User: How does a minibinder grip a surface that mixes charged arginines, nonpolar side chains and exposed loop backbone? The target is an exosome protein from Candidatus Nanopusillus sp.

Target: MRISHIKIRVIAYDWDDPEELKKKLLEFLEGLPKEDLEKIEIKETKGTGLVSTFLTVYELNLKSKRHIITFLKNLIEKLSSLNELYKNINYDENYSMYIRLDKDLLVNKNIAKPVYARDVFHIKISFNMPHKTEEKVLNELKGVIDKLSQKK

Starting binder: MSEEEREELIEEFREKLDKEYEEIFKKYDNNDIDGAIKALEKIMKKYGVPDEDIKEFIKKFKSFSDDFFKLVGAEALVDESRKYLEKKKEKKLQ

Predicted structure:
Amino acid sequence: MRISHIKIRVIAYDWDDPEELKKKLLEFLEGLPKEDLEKIEIKETKGTGLVSTFLTVYELNLKSKRHIITFLKNLIEKLSSLNELYKNINYDENYSMYIRLDKDLLVNKNIAKPVYARDVFHIKISFNMPHKTEEKVLNELKGVIDKLSQKK
Amino acid sequence: MSEEEREELIEEFREKLDKEYEEIFKKYDNNDIDGAIKALEKIMKKYGVPDEDIKEFIKKFKSFSDDFFKLVGAEALVDESRKYLEKKKEKKLQ
């Protein structure tokens, strides 16, 4: 598998319930053995907001194949549309993928809807392969997702 | 106007802002934070925010430590500016 790691992040502002956000982060890991879950920490970083008084960043960093695959399985189950996912990927200069999911829909409806410019759960997918291009990394992600969908 | 009509107008405004903010997220993902800030200033001017308020908003954002700035980046700037503009729209509809 050419996916090296996945980072999932959400910002909790004054208007959010941080326990609901942390719960939704951990729901992406549903199905992992308890041994794995005990080793996974939600990284928490606190700071000052601009409109809000404070903000807190919650982050998961998934580096193992088992954790990455479990995350992708749970994402697929919650996705509003696989086509919307593929059409709403942003890429950086190193061909990491950035996917944003609507925060309100995920928290309140358990729907992972890819969006651009809303308050979001932020997903970064990084790849370990030579001579990366958008096409190569997209095909790698599609290949992994296709295998996960066929095992059902 | 009814509360339902107000809520529909606010949601329409949110959807409009989402489309206008797309460029900012692309700049942010490519580590073009200065470009994301400039694009945000343009949006805030479009919606009638005075220049001094825009400068103060950006000054607050830039007062974060370097490590925290990298973590929250333009995403927090966008999220909080959108909340600001939505509140301003809500007050106009009262």

Reply: It must offset the cost of stripping water from polar groups while fitting the nonpolar ones. All structures and outcomes here are computed predictions, not measurements. Each candidate changes the parent, the best binder so far.

User: Binder Leu71, in helix 4, touches target Thr45 and Val57, and its backbone hydrogen-bonds to Arg9. Does Leu71Glu show enhanced affinity over the parent?

Reply: No, predicted affinity is comparable. Glu71 only grazes target Arg9, but binder Val72 now meets that arginine, perhaps compensating.

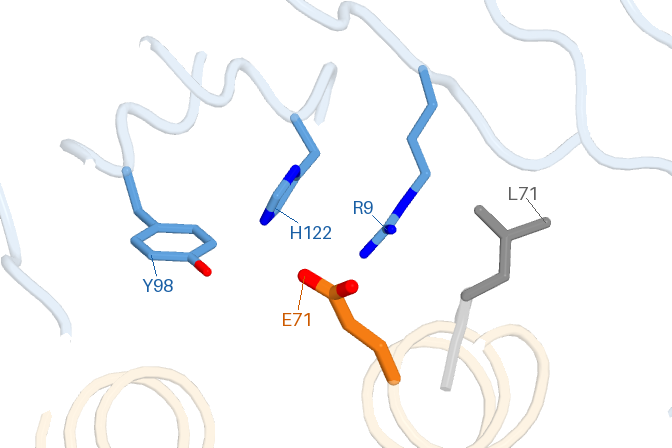
Leu71Glu near target Arg9, Tyr98 and His122, with the old side chain gray, the new orange and the target blue. Each close-up shows one of several predicted models, with close polar atoms joined by dashes; the text follows the consensus of the predictions, so the two can differ.

User: Binder Asp18 pairs with target Arg118, and Phe64 touches target Thr48. Glu80, in helix 5, hydrogen-bonds to the target's Leu50–Ser52 loop backbone. How's binding affected by Asp18Gln, Phe64Ser and Glu80Ile?

Reply: Very negatively, in the prediction. No reliable pose emerges. Isoleucine cannot reproduce glutamate's hydrogen bonds, a plausible cause, though any of the changes could contribute.

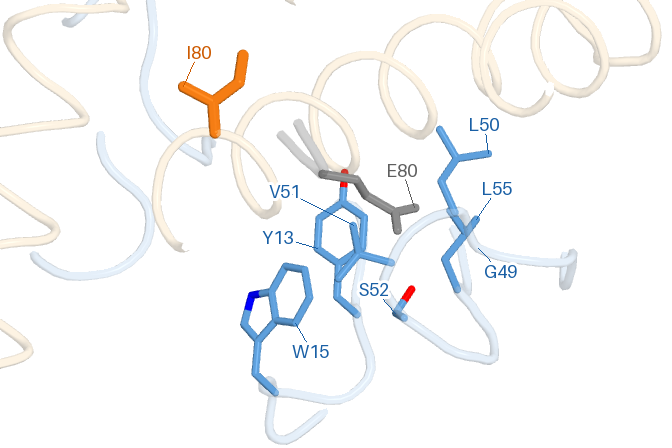
Glu80Ile overlaid on the earlier pose, beside target Tyr13 and Gly49–Ser52.

User: Binder Glu11 and Asp29, in helix 1, form salt bridges with target Arg118 and Arg100 respectively, while Val72 touches target Val57. Explain whether Glu11Trp, Asp29Phe and Val72Ile gain or lose affinity.

Reply: The candidate loses predicted affinity. Its placement is uncertain, but removing the acids may leave those arginines poorly compensated.

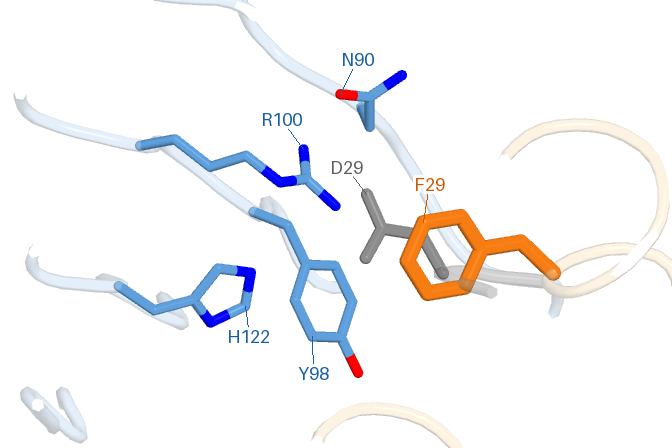
Asp29Phe with target Asn90, Tyr98 and Arg100.

User: Does Phe64Val alone, shrinking the binder loop residue against target Thr48, enhance affinity?

Reply: No, modelled affinity is comparable. Valine hardly reaches Thr48, suggesting that the ring's contact is dispensable.

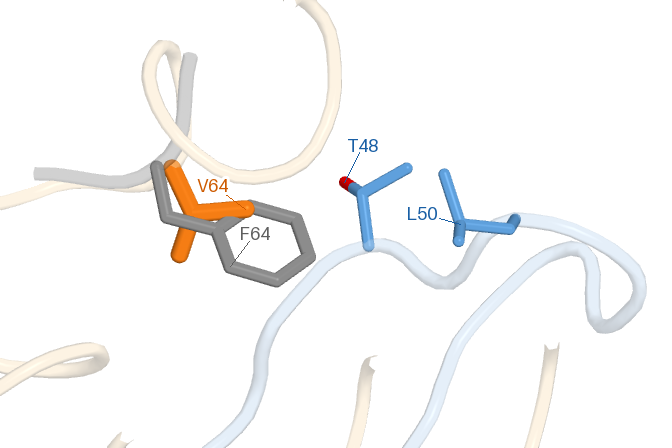
Phe64Val beside target Thr48 and Leu50.

User: Binder Phe61 grazes target Leu50, Glu80 holds that loop, and Arg82 bonds to target Ala117's backbone. How's binding affected by Phe61Leu, Glu80Tyr and Arg82Asn?

Reply: Negatively, by prediction, with no trustworthy pose. Bulky tyrosine and short asparagine may both miss the original backbone partners.

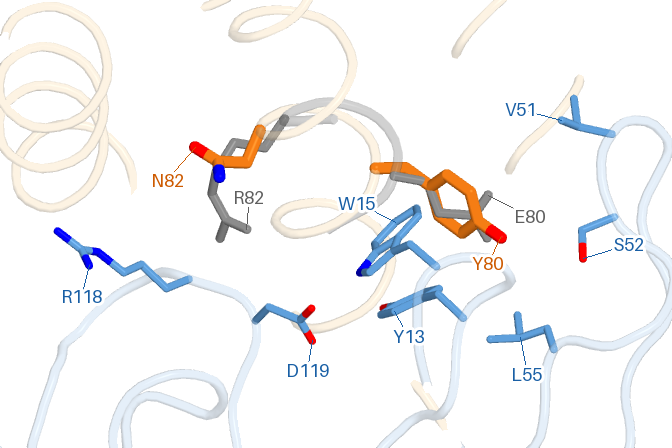
Glu80Tyr and Arg82Asn with target Tyr13, Val51, Ser52 and Arg118.

User: Binder Phe68, in helix 4, covers target Thr45–Gly47 and Leu55. Does Phe68Asn gain or lose affinity?

Reply: Neither; computed affinity is conserved. Asn68 makes no lasting contact, but binder Phe69 reaches target Thr45 and Val57, possibly standing in.

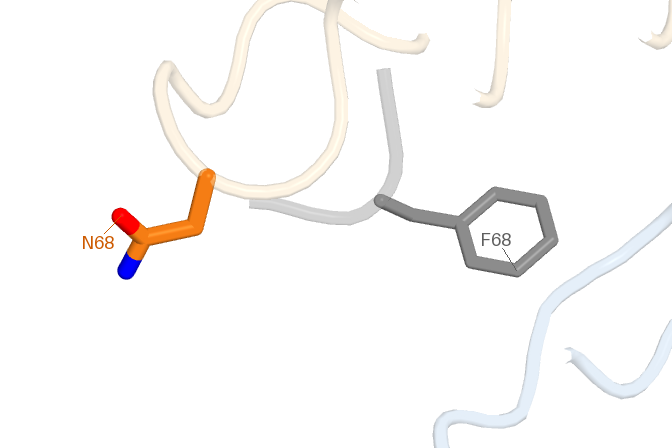
Phe68Asn, with the old binder overlaid on the new pose and no target residue close enough to draw.

User: Binder Glu22 touches target Tyr116, Asn30 skims target Tyr91–Glu93, and Arg82 lies against target Arg118. Do Glu22Asp, Asn30His and Arg82Leu enhance affinity?

Reply: No, predicted affinity is greatly diminished. Leucine lacks arginine's hydrogen-bond donors, but without a dependable pose the cause stays open.

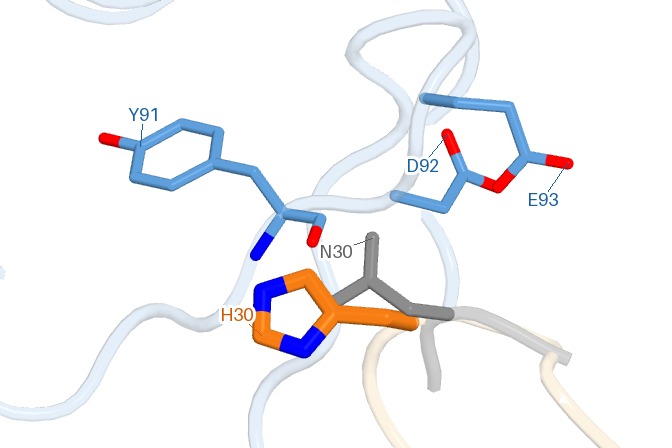
Asn30His beside target Tyr91, Asp92 and Glu93.

User: Binder Phe25, in helix 1, rests against target Arg100, Tyr116 and Ala117. How's binding affected by Phe25Ser?

Reply: Positively, in the model, making this the parent. Serine hydrogen-bonds to target Tyr116's backbone, and binder Glu75 gains a backbone hydrogen bond to target Tyr13. A small hydroxyl probably suits this polar edge better than a ring.

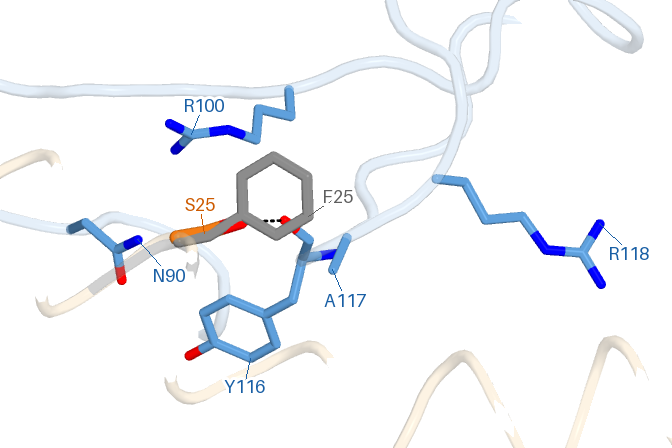
Phe25Ser with target Arg100, Tyr116 and Ala117.

User: Binder Glu22 meets target Tyr116, Leu71 meets target Thr45 and Val57, and Lys92 has no regular partner. Do Glu22Lys, Leu71Ile and Lys92Leu gain or lose affinity?

Reply: The candidate gains predicted affinity, and all three changes carry forward. Lys22 and Ile71 keep the same partners and Leu92 finds none, so the contacts don't explain the gain.

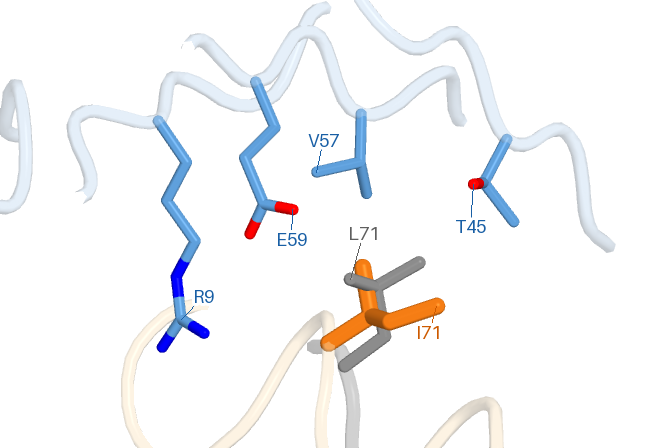
Leu71Ile with target Arg9, Thr45 and Val57.

User: Binder Ser25 bonds to target Tyr116, Lys26 grazes target Asn90, and Asp29 bonds to target Asn90 and Arg100. Do Ser25Asn, Lys26Thr and Asp29Ile enhance affinity?

Reply: No, expected affinity falls sharply. Asn25 and Thr26 both hydrogen-bond to Tyr116, but Ile29 touches Asn90 and Arg100 without the former hydrogen bond or salt bridge. That loss may be responsible, although binder Ile71 also releases target Arg9 and Thr45.

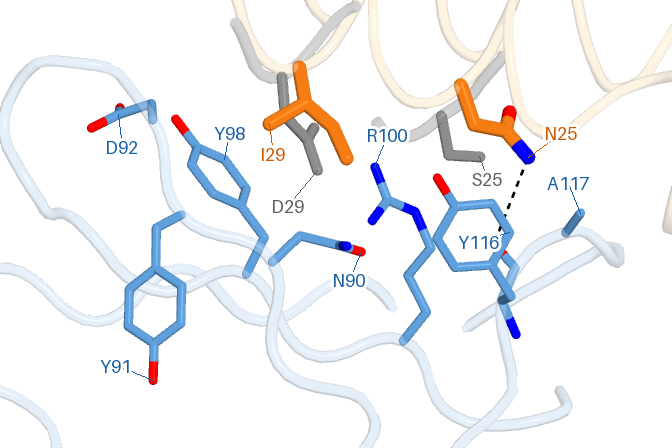
Asp29Ile and Ser25Asn with target Asn90, Tyr98, Arg100 and Tyr116.

User: Binder Asp67 lacks a stable contact, Ala76 skims target Ile11, Tyr13 and Leu50, and Asp79 hydrogen-bonds to target Tyr13 and Asp119's backbone. How's binding affected by Asp67Glu, Ala76Val and Asp79Ala?

Reply: Positively, by prediction, so this becomes the parent. Val76 settles against Leu50, Ala79 still touches Tyr13 and Asp119, and Glu67 stays unengaged. Better nonpolar packing and relief of repulsion from Asp119 may together outweigh the lost hydrogen bonds.

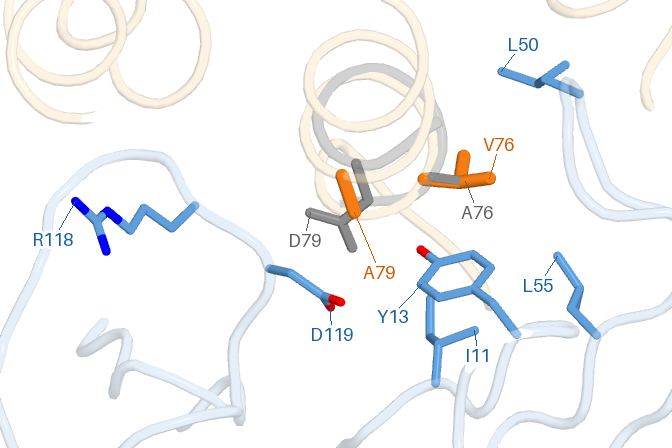
Asp79Ala and Ala76Val with target Tyr13, Leu50 and Asp119.

User: Binder Glu52 has no consistent partner, Glu80 holds the target's Leu50–Ser52 backbone, and Lys83 touches target Trp15. Do Glu52Lys, Glu80Thr and Lys83Arg gain or lose affinity?

Reply: They lose modelled affinity. Lys52 remains free and Arg83 keeps Trp15, while Thr80 touches only target Tyr13 and Trp15. Threonine is probably too short to reach the loop.

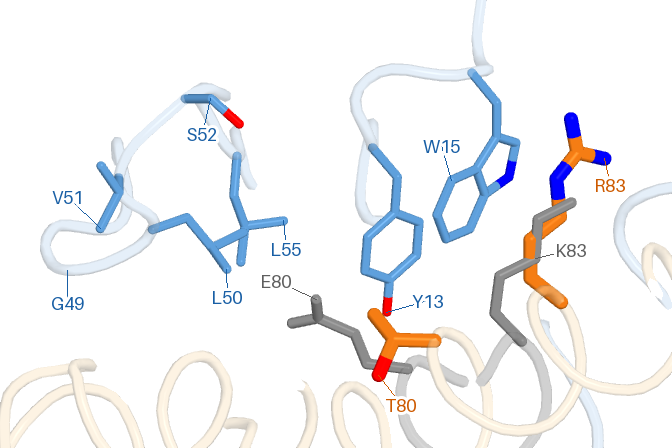
Glu80Thr and Lys83Arg with target Tyr13, Trp15 and Gly49–Ser52.

User: Do Ser25Gln, Glu80Met and Lys83Val, replacing the binder's partners for target Tyr116, that loop and Trp15, enhance affinity?

Reply: No, computed affinity is much diminished. Gln25 bonds to target Ala117's backbone instead, Met80 merely touches target Val51, and Val83 leaves Trp15. Length without a carboxylate seems insufficient at position 80, though the other changes may contribute.

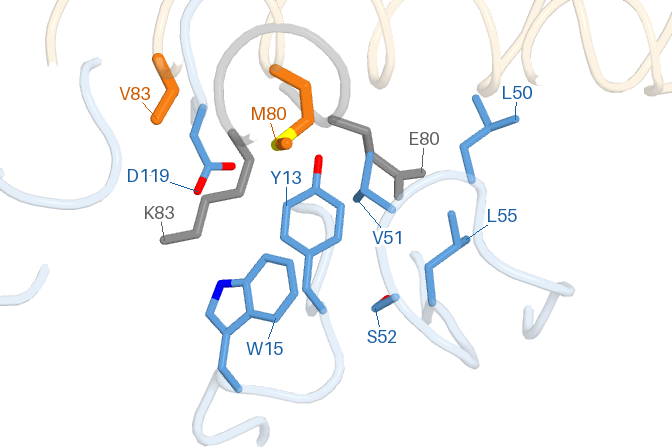
Glu80Met and Lys83Val with target Trp15 and Leu50–Ser52.

User: Binder Lys60, in helix 3, bonds to target Leu50's backbone, Ile71 touches target Thr45 and Val57, and Arg82 bonds to target Ala117's backbone. How's binding affected by Lys60Trp, Ile71Gln and Arg82Glu?

Reply: Negatively, in the model. Trp60 bonds to the target's Thr48–Gly49 backbone, Gln71 bonds to Thr45 but leaves Val57, and Glu82 trades Ala117 for a salt bridge with target Arg118. Binder Asp18 loses its own bridge to that arginine, so the new bonds may not repay what they displace.

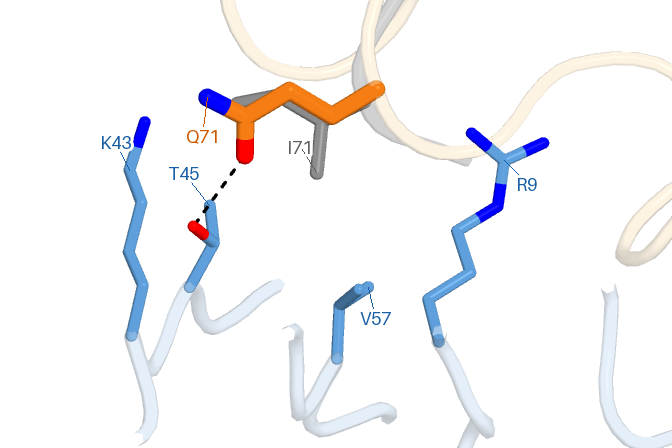
Ile71Gln with target Arg9, Thr45 and Val57.

User: Binder Tyr21 grazes target Ala117, Lys60 holds target Leu50, and Glu75, in helix 5, bridges target Arg9 and Arg100. Do Tyr21Glu, Lys60Gly and Glu75Lys gain or lose affinity?

Reply: They lose a great deal of predicted affinity, leaving the pose uncertain. Lysine between two arginines is probably repelled, and glycine may loosen helix 3.

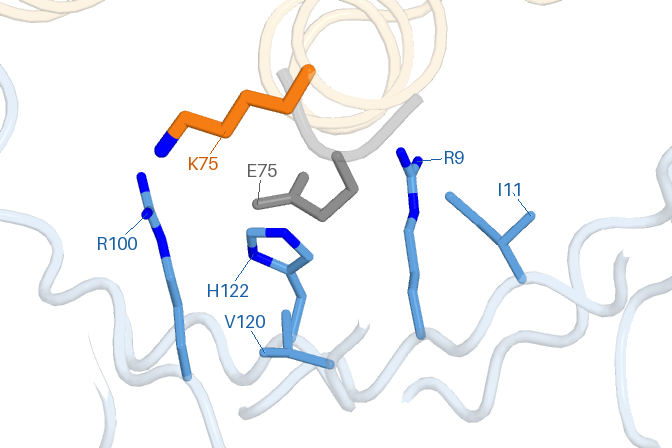
Glu75Lys with target Arg9, Arg100 and His122.

User: Which binder is best overall?

Reply: The one carrying Glu22Lys, Phe25Ser, Asp67Glu, Leu71Ile, Ala76Val, Asp79Ala and Lys92Leu, predicted to bind far better than the start.

Final binder: MSEEEREELIEEFREKLDKEYKEISKKYDNNDIDGAIKALEKIMKKYGVPDEDIKEFIKKFKSFSDEFFKIVGAEVLVAESRKYLEKKKEKLLQ

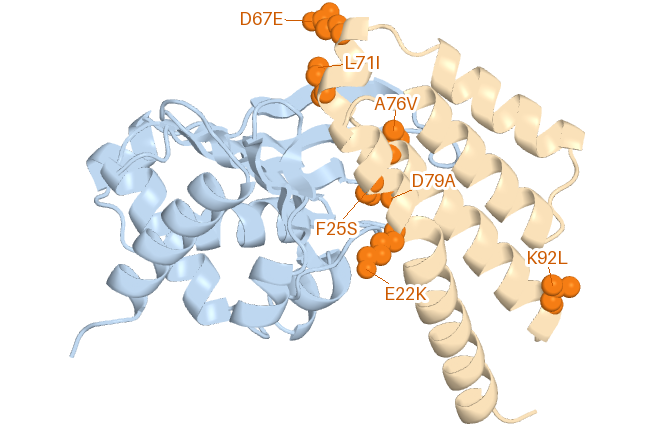
The final complex, with the target pale blue, the binder pale orange and changed side chains as orange spheres.

User: What does this target want from a binder?

Reply: The predictions favor binder acids facing the target's arginines: Glu11 and Asp18 at Arg118, Asp29 at Arg100, and Glu75 between Arg9 and Arg100. They also favor hydrogen bonds to target backbone from binder Ser25, Lys60, Glu80 and Arg82. Only the small, polar Ser25 has its benefit isolated.

Nonpolar side chains appear to suit binder positions 76, against target Leu50, and 71, against target Val57, although 71 tolerates glutamate. Either ring at binder position 64 or 68 seems replaceable. The predictions argue against an acid beside target Asp119, a positive charge at binder position 75, and replacing binder Asp29, Glu80 or Arg82, though these warnings all rest on combined changes.